# Tuning a nanobody against YhbY

The target is the ribosome assembly RNA-binding protein YhbY from Tissierellia.

Target sequence: MINAKQRKHLKSIANTLEPKINVGKNSISDNVIAQIDQILEANEIVKIKVLNNNLDDQDEMVQVLLEKLNAEFISHVGSKITLYRKSDNKLIDLPR

Starting nanobody, numbered sequentially rather than by an antibody scheme: AVQLQASGGGFVQPGGSLRLSCAASGFTFSSYAMGWFRQAPGKEREFVSYITGSLGYTYYEDSVKGRFTISRDNSKNTVYLQMNSLRAEDTATYYCAAEDLSSYRRYGEAIDYWGQGTQVTVSS

Here is the predicted structure of the unmutated complex.
């Protein structure tokens, strides 16, 4: 689990990202999970556009993504969420 | 005040079925992921199953997959656990638990509320 300083660092990176993938309005398909998994392994961080405009549904979708991807939540701004997962490649240097 | 009132436990023979209910009050039910944990005497409390909010994604501990079914009725503020093909190893106190979907944690990492539990005893 990342600490508060590390989360702040990842949020600053997230502010510079464009969404790489969309998540559909009513469901998160296995294919979308596999695509996000590949992006996290390659980059350790991903910004996702959620097409559902209901805020409670967006919160629910974040929890589903965290569970299925074994990832950590970074930010939720508008309908965009940013997730982080450390990979074997150690691509992002986190502060101590 | 928040209340989670679990019911439906009892004594049943192996292979039997029980249906647990957990009635919730004191919070906005649809904003919470709802689930069940269990604890046998002398053991740590363990995850059984949870269901997310209105979209209804479900998760199960491996030993109960195919035998237990979780569901929720948001109009009644109630979560259910249908337990089929019960085994002696399922004997435990079953606790319902609620976690705010906005916690941005995996279920079980930030449980906000716990129920008092209901006893399930499976014995021949």

Nothing here is measured: the structures are predicted, and each effect is judged from the modelled interface.

## CDR2 and CDR3 along the acidic helix

Swapped into the starting design, Leu101Phe leaves predicted binding about the same. In CDR3, leucine and phenylalanine both rest against the target's Asp59, Glu60 and Gln63, so either large hydrophobic side chain seems able to cover this stretch of helix. Contacts shift elsewhere without a net benefit, and the starting sequence remains the working design.

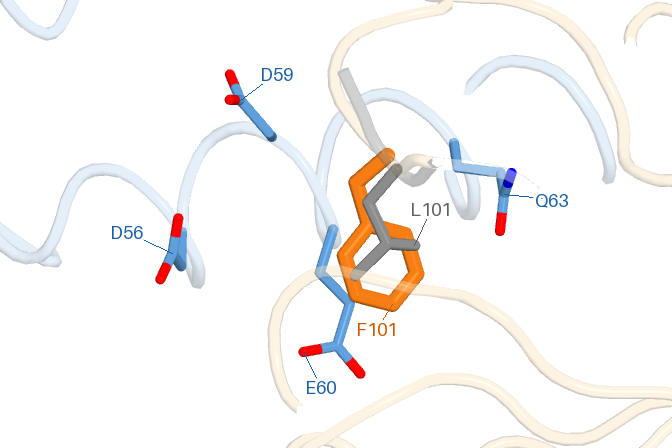
Leu101Phe, with the old side chain in gray, the new in orange, and target residues Asp56, Asp59, Glu60 and Gln63 in blue. Each close-up shows one of several predicted models, with close polar atoms joined by dashes; only those that persist from model to model count as bonds in the text.

Ser31Lys + Leu55Asn + Tyr57Val, applied to this binder, yields a far looser predicted binder, with no reliable placement on the target. In the working design, Leu55 lies against target Asp57, Glu60 and Met61, while Tyr57 covers target Val64 and hydrogen-bonds to the Ile28 backbone. Binder Ser31 only grazes target Asp56. A polar residue at 55 and a short one at 57 plausibly strip CDR2 of packing, though the mutations cannot be separated. The candidate is dropped.

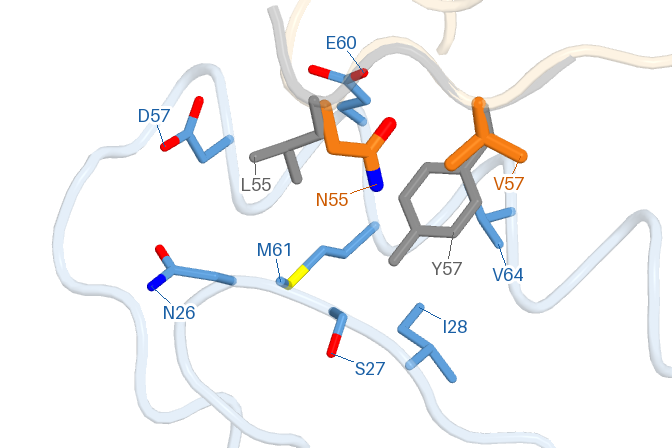
Leu55Asn and Tyr57Val, laid onto the earlier pose beside target Ile28, Asp57, Glu60, Met61 and Val64.

Arg106Ala + Tyr107Leu renders the binder less potent at binding in the prediction, and is discarded. Binder Arg106 runs along target Leu66 and Glu67 and hydrogen-bonds to Asn70, whereas binder Tyr107 hardly reaches the helix. Alanine has neither arginine's length nor its hydrogen-bond donors, which makes it the likelier cause, but the candidate's pose is too uncertain to tell.

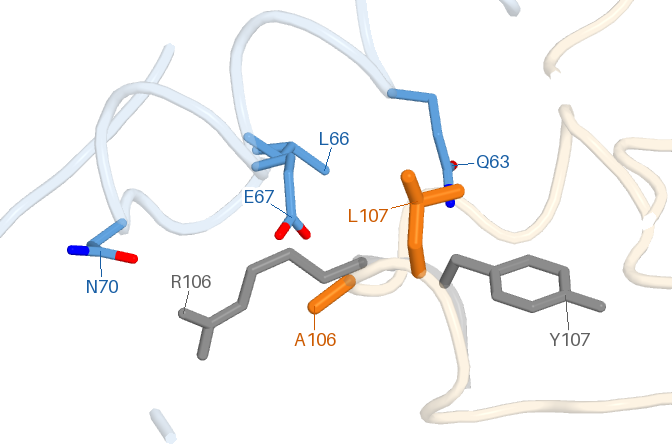
Arg106Ala and Tyr107Leu near target Gln63, Leu66, Glu67 and Asn70.

Grafting Leu55Met + Leu101Phe + Ser102Lys onto the working design improves its predicted grip. Met55 keeps the contacts with target Glu60 and Met61 and trades Asp57 for Ile28, a better partner for a flexible, nonpolar chain. Lys102 settles against target Asp59, which serine only skimmed, bringing positive charge to an acidic patch. Phe101 covers the same residues as leucine. Since it was neutral alone, the gain probably involves the other mutations. All three are carried forward, although binder Gly56 and Arg105 lose backbone hydrogen bonds.

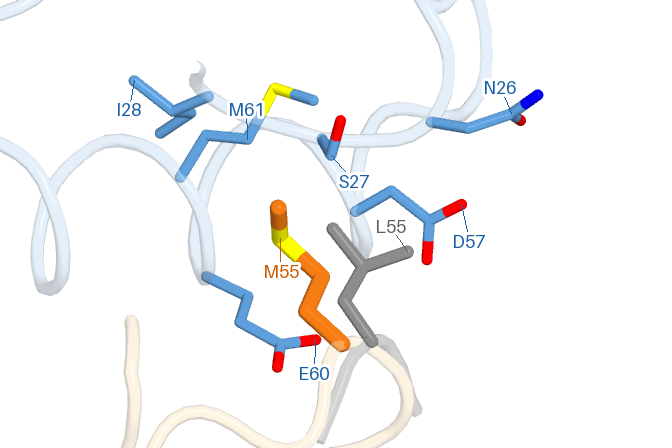
Leu55Met among target Ile28, Asp57, Glu60 and Met61.

## Around target Glu60 and Asp59

Introduced into the working design, Thr52Tyr severely impairs predicted binding. Threonine hydrogen-bonds to target Glu60, the residue that the neighboring CDR2 backbone also engages. Tyrosine spreads over target Glu60, Gln63 and Val64 but gives up that bond. Broader contact apparently cannot replace a small, well-placed hydroxyl group, so Thr52 stays.

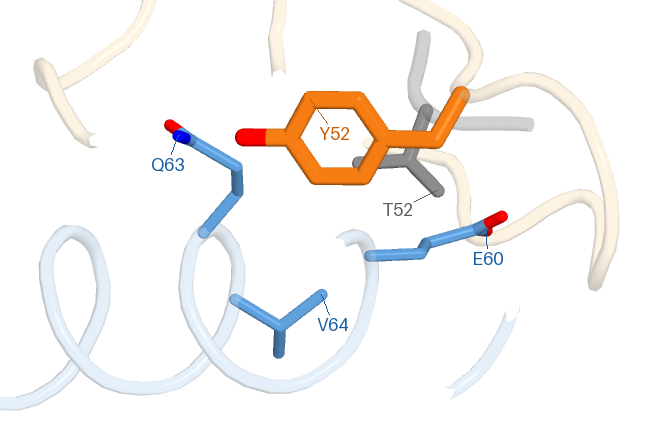
Thr52Tyr beside target Glu60, Gln63 and Val64.

Applying Ser54Val + Lys102Arg + Tyr107Phe yields a tighter predicted binder, which becomes the working design. Val54 loses serine's side-chain hydrogen bond to target Glu60 but retains the backbone one. Arg102 lies against target Asp59 as lysine did, and Phe107 remains at the fringe of Gln63 and Glu67. Binder Arg105 regains its backbone hydrogen bond to target Gln63. These modest shifts do not clearly explain the gain, and no single mutation can be credited.

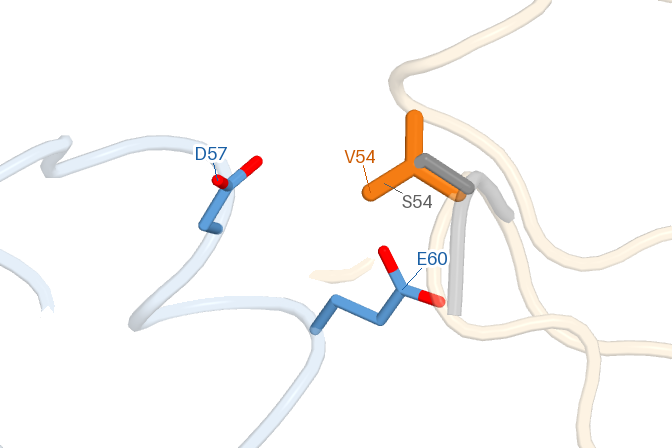
Ser54Val next to target Asp57 and Glu60.

Val54Arg + Tyr104Gly makes the binder far less potent in modelled binding, and no dependable complex emerges. Val54 engages target Glu60 through its backbone, which arginine could in principle also do. Tyr104 hydrogen-bonds to target Asp59 and His76 and nestles against Asp59, Val62 and Phe73. Removing that ring is the more obvious liability, although this pair does not isolate it. Neither mutation is kept.

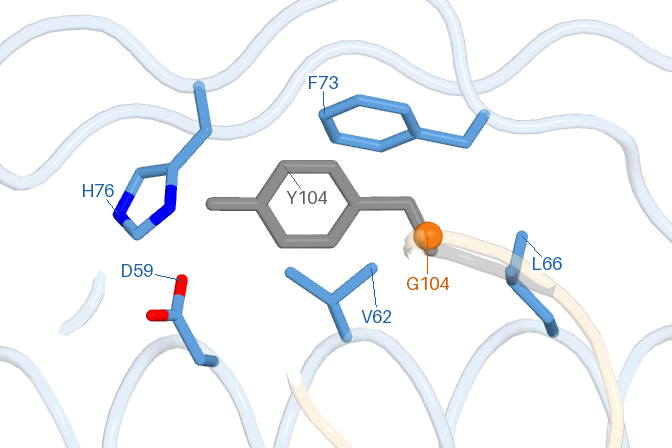
Tyr104Gly with target Asp59, Val62, Leu66, Phe73 and His76.

## The CDR3 aromatics

Grafting Phe101Val onto the working design greatly loosens its computed grip. Phenylalanine spans target Asp59, Glu60 and Gln63, while the short, branched valine reaches only Glu60. The effect extends to CDR2, where Tyr50 loses its hydrogen bond to target Glu67 and Met55 loses contact with target Ile28. Given that leucine served as well as phenylalanine earlier, the position appears to need reach more than aromaticity. Phe101 is retained.

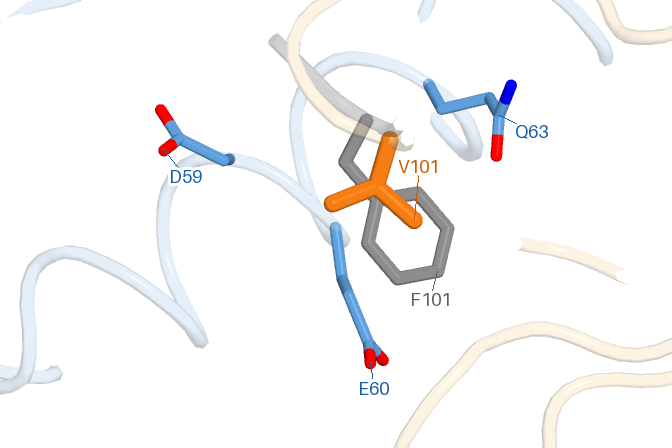
Phe101Val facing target Asp59, Glu60 and Gln63.

Swapped in alone, Tyr104Gly sharply impairs predicted binding and leaves the binder without a credible pose. This mutation is therefore damaging even without Val54Arg. Tyrosine offers a ring to the nonpolar target residues Val62 and Phe73, along with hydrogen bonds to Asp59 and His76. Glycine has no side chain to offer and may also make the loop floppier. Tyr104 stays as a likely anchor.

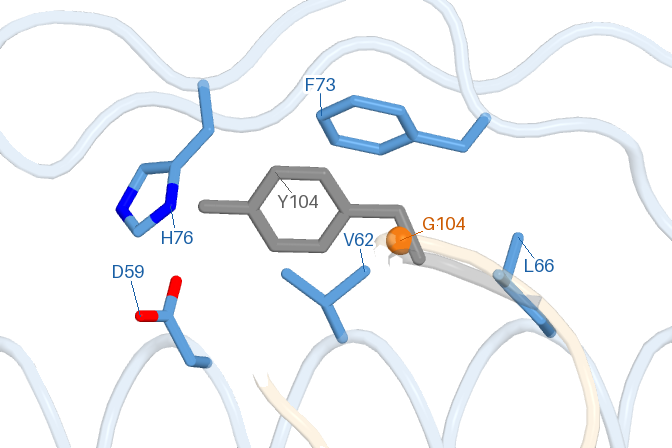
Tyr104Gly at the site formed by target Asp59, Val62, Leu66, Phe73 and His76.

Phe101Ser + Arg105Tyr, applied to the working design, yields a much looser binder in the model. Ser101 hydrogen-bonds to target Gln63 but forfeits the ring's coverage of the helix. Tyr105 preserves arginine's contact with target Met1 and its backbone bond to Gln63. As with Phe101Val, binder Met55 loses target Ile28. The resemblance suggests that lost bulk at 101 is the problem, without clearing Tyr105, and the candidate is set aside.

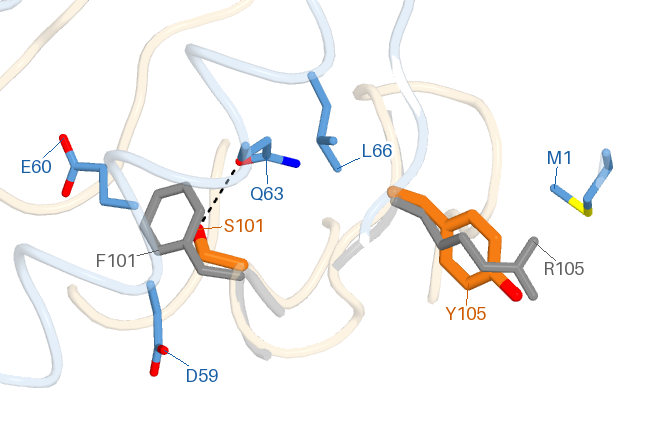
Phe101Ser and Arg105Tyr with target Met1, Asp59, Glu60 and Gln63.

## The tip of CDR2

Met55Asn renders the binder far less potent at binding, as predicted here, and its position on the target becomes uncertain. Methionine fits between the target loop at Ser27 and Ile28 and the helix at Glu60 and Met61. Asparagine is shorter and polar, and probably a poor match for the nonpolar side chains there. This agrees with the earlier candidate carrying Asn55, and Met55 remains.

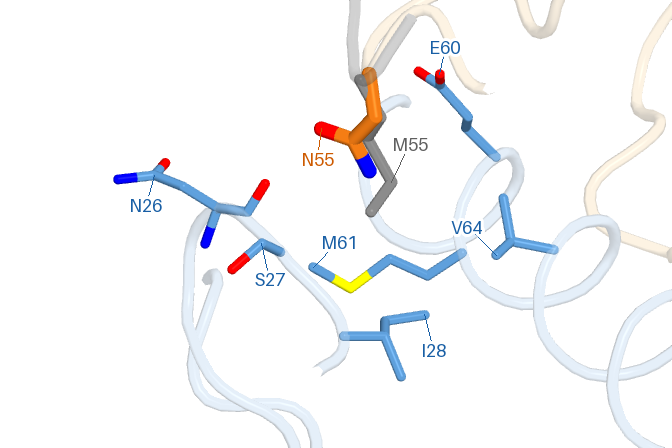
Met55Asn, superimposed on the earlier pose near target Ser27, Ile28, Glu60 and Met61.

Grafting Thr52Met + Gly56Asp onto the working design loosens its predicted grip by a wide margin. Like tyrosine before it, Met52 touches target Glu60, Gln63 and Val64 but loses the hydrogen bond to Glu60. Gly56 lies just within reach of that glutamate, while Asp56 finds no stable partner and may be repelled by it. Binder Tyr57 also loses its bond to the target's Ile28 backbone. Either mutation could be responsible, and both are dropped.

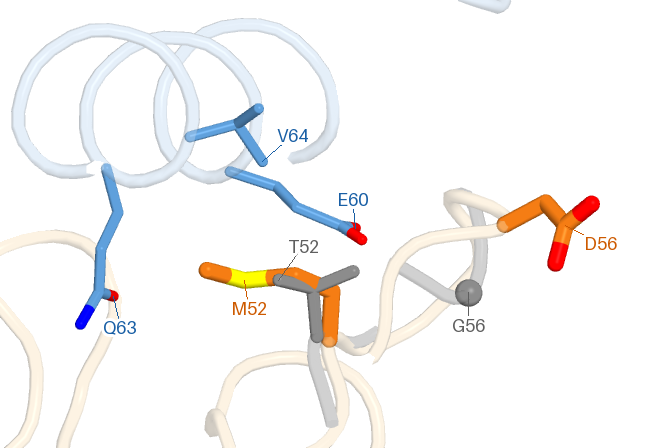
Thr52Met and Gly56Asp near target Glu60, Gln63 and Val64.

## The helix face from target Asp59 to Glu67

Placed in the working design, Tyr59Arg boosts predicted binding and is carried forward. The binder's tyrosine simply leans on target Glu67, whereas arginine forms a salt bridge with it. As the interface adjusts, binder Met55 gains contact with target Asp56 and Val64, and binder Tyr57 with Glu67. In exchange, binder Tyr50 and Tyr57 lose hydrogen bonds, and Phe101 loses target Gln63. The gain belongs to this lone mutation, most plausibly through charge pairing.

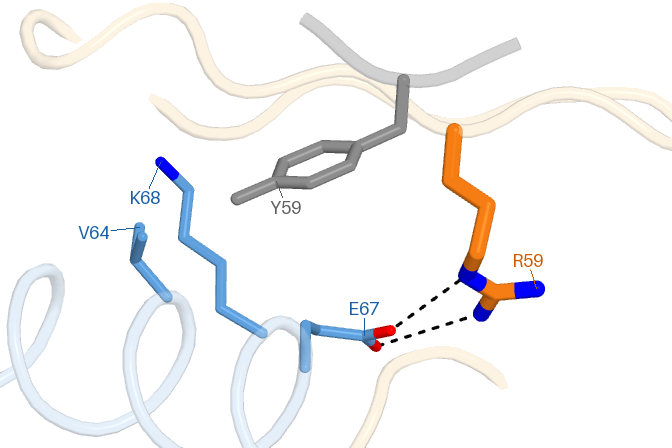
Tyr59Arg alongside target Val64, Glu67 and Lys68.

Applying Thr52His + Phe101Tyr + Arg102Tyr gives a far looser predicted binder, with no trustworthy pose. Histidine puts a ring where threonine hydrogen-bonds to target Glu60. Tyr101 adds a hydroxyl to a ring lying against target Asp59 and Glu60, and Tyr102 removes the positive charge beside Asp59. The result fits the poor showing of other large residues at 52, but the cause is unresolved. The working design stands.

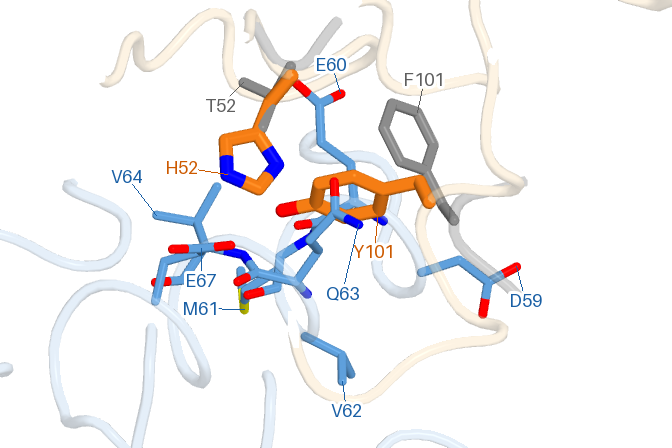
Phe101Tyr and Thr52His, laid onto the earlier pose along target Asp59, Glu60, Gln63 and Val64.

Thr52Ser + Arg102Lys renders the binder more potent in computed binding, and both mutations are adopted. Serine keeps the hydrogen bond and packing with target Glu60 while giving up threonine's contact with Val64. Lys102 stays against target Asp59. Target Gln63 now gains a hydrogen bond from binder Tyr50 and renewed contact with Phe101. Removing threonine's methyl group may let these neighbors settle, though the contribution of lysine cannot be separated.

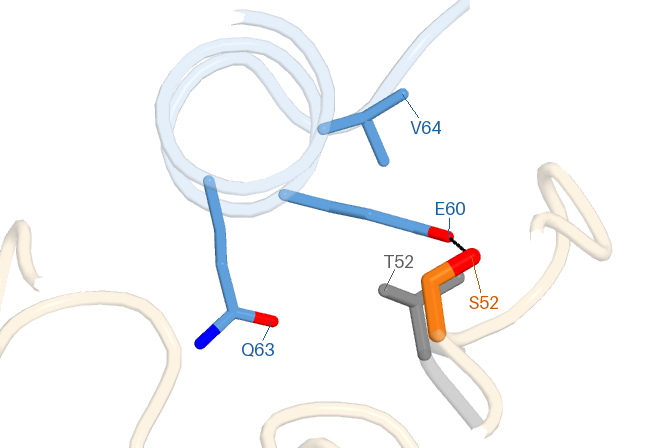
Thr52Ser with target Glu60, Gln63 and Val64.

Grafting Arg59Tyr + Arg106Ile + Phe107Ile onto the working design greatly weakens its expected grip, and the candidate cannot be placed with confidence. Arg59Tyr removes the salt bridge to target Glu67, undoing an earlier gain. Ile106 cannot supply a side-chain hydrogen bond to target Asn70, and Ile107 might disturb the backbone bond that Phe107 now makes to Glu67. Losing positive charge near this glutamate is a plausible explanation. None of the mutations is kept.

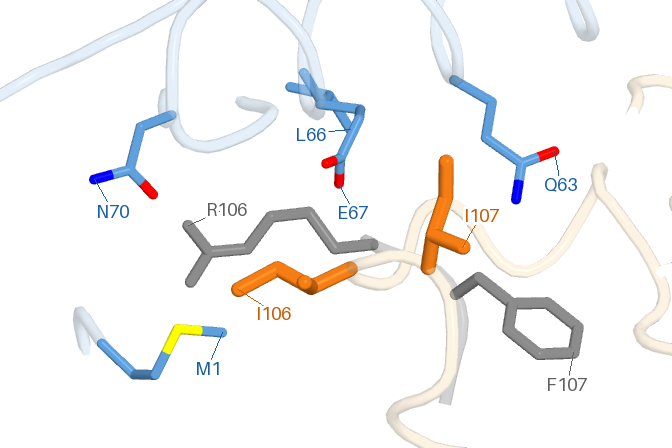
Arg106Ile and Phe107Ile near target Gln63, Leu66, Glu67 and Asn70.

## What YhbY wants from a binder

The best design carries Thr52Ser + Ser54Val + Leu55Met + Tyr59Arg + Leu101Phe + Ser102Lys + Tyr107Phe and is predicted to bind far better than the start.

Final sequence: AVQLQASGGGFVQPGGSLRLSCAASGFTFSSYAMGWFRQAPGKEREFVSYISGVMGYTRYEDSVKGRFTISRDNSKNTVYLQMNSLRAEDTATYYCAAEDFKSYRRFGEAIDYWGQGTQVTVSS

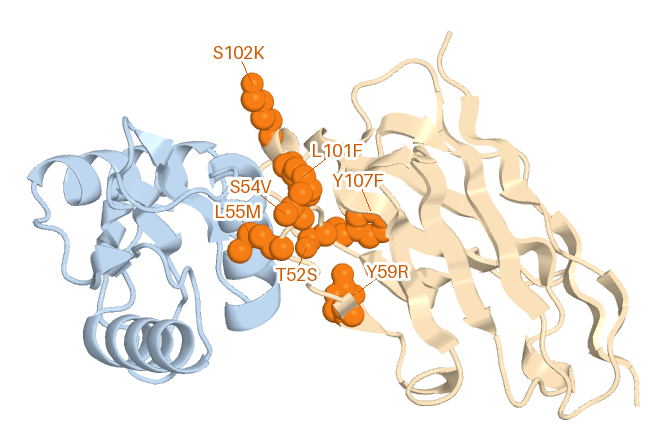
The whole final complex, with the target in pale blue, the binder in pale orange, and side chains that differ from the start as orange spheres.

The predictions favor a binder that covers the target helix from Asp59 to Lys68, meeting its acidic residues with hydrogen-bond donors and positive charge, and its flanks with nonpolar bulk. In CDR2, that means a small hydroxyl residue at 52 and a backbone from 53 to 55 that holds target Glu60. It also means a hydrophobic chain such as methionine at 55 for target Ile28 and Met61, and arginine at 59 for target Glu67. Binder Tyr50 and Tyr57 add coverage of the helix, though neither is tested alone.

In CDR3, the predictions favor phenylalanine or leucine at 101, and tyrosine at 104 to reach target Val62, Phe73 and His76. A basic residue at 102 and arginine at 106 also look useful, on evidence from combined mutations only.

The changes to avoid are bulk at 52, a short polar residue at 55, a small residue at 101 and removal of the ring at 104. Acid at 56 is also suspect. Extra contact is not expected to help when it costs the hydrogen bond between binder position 52 and target Glu60.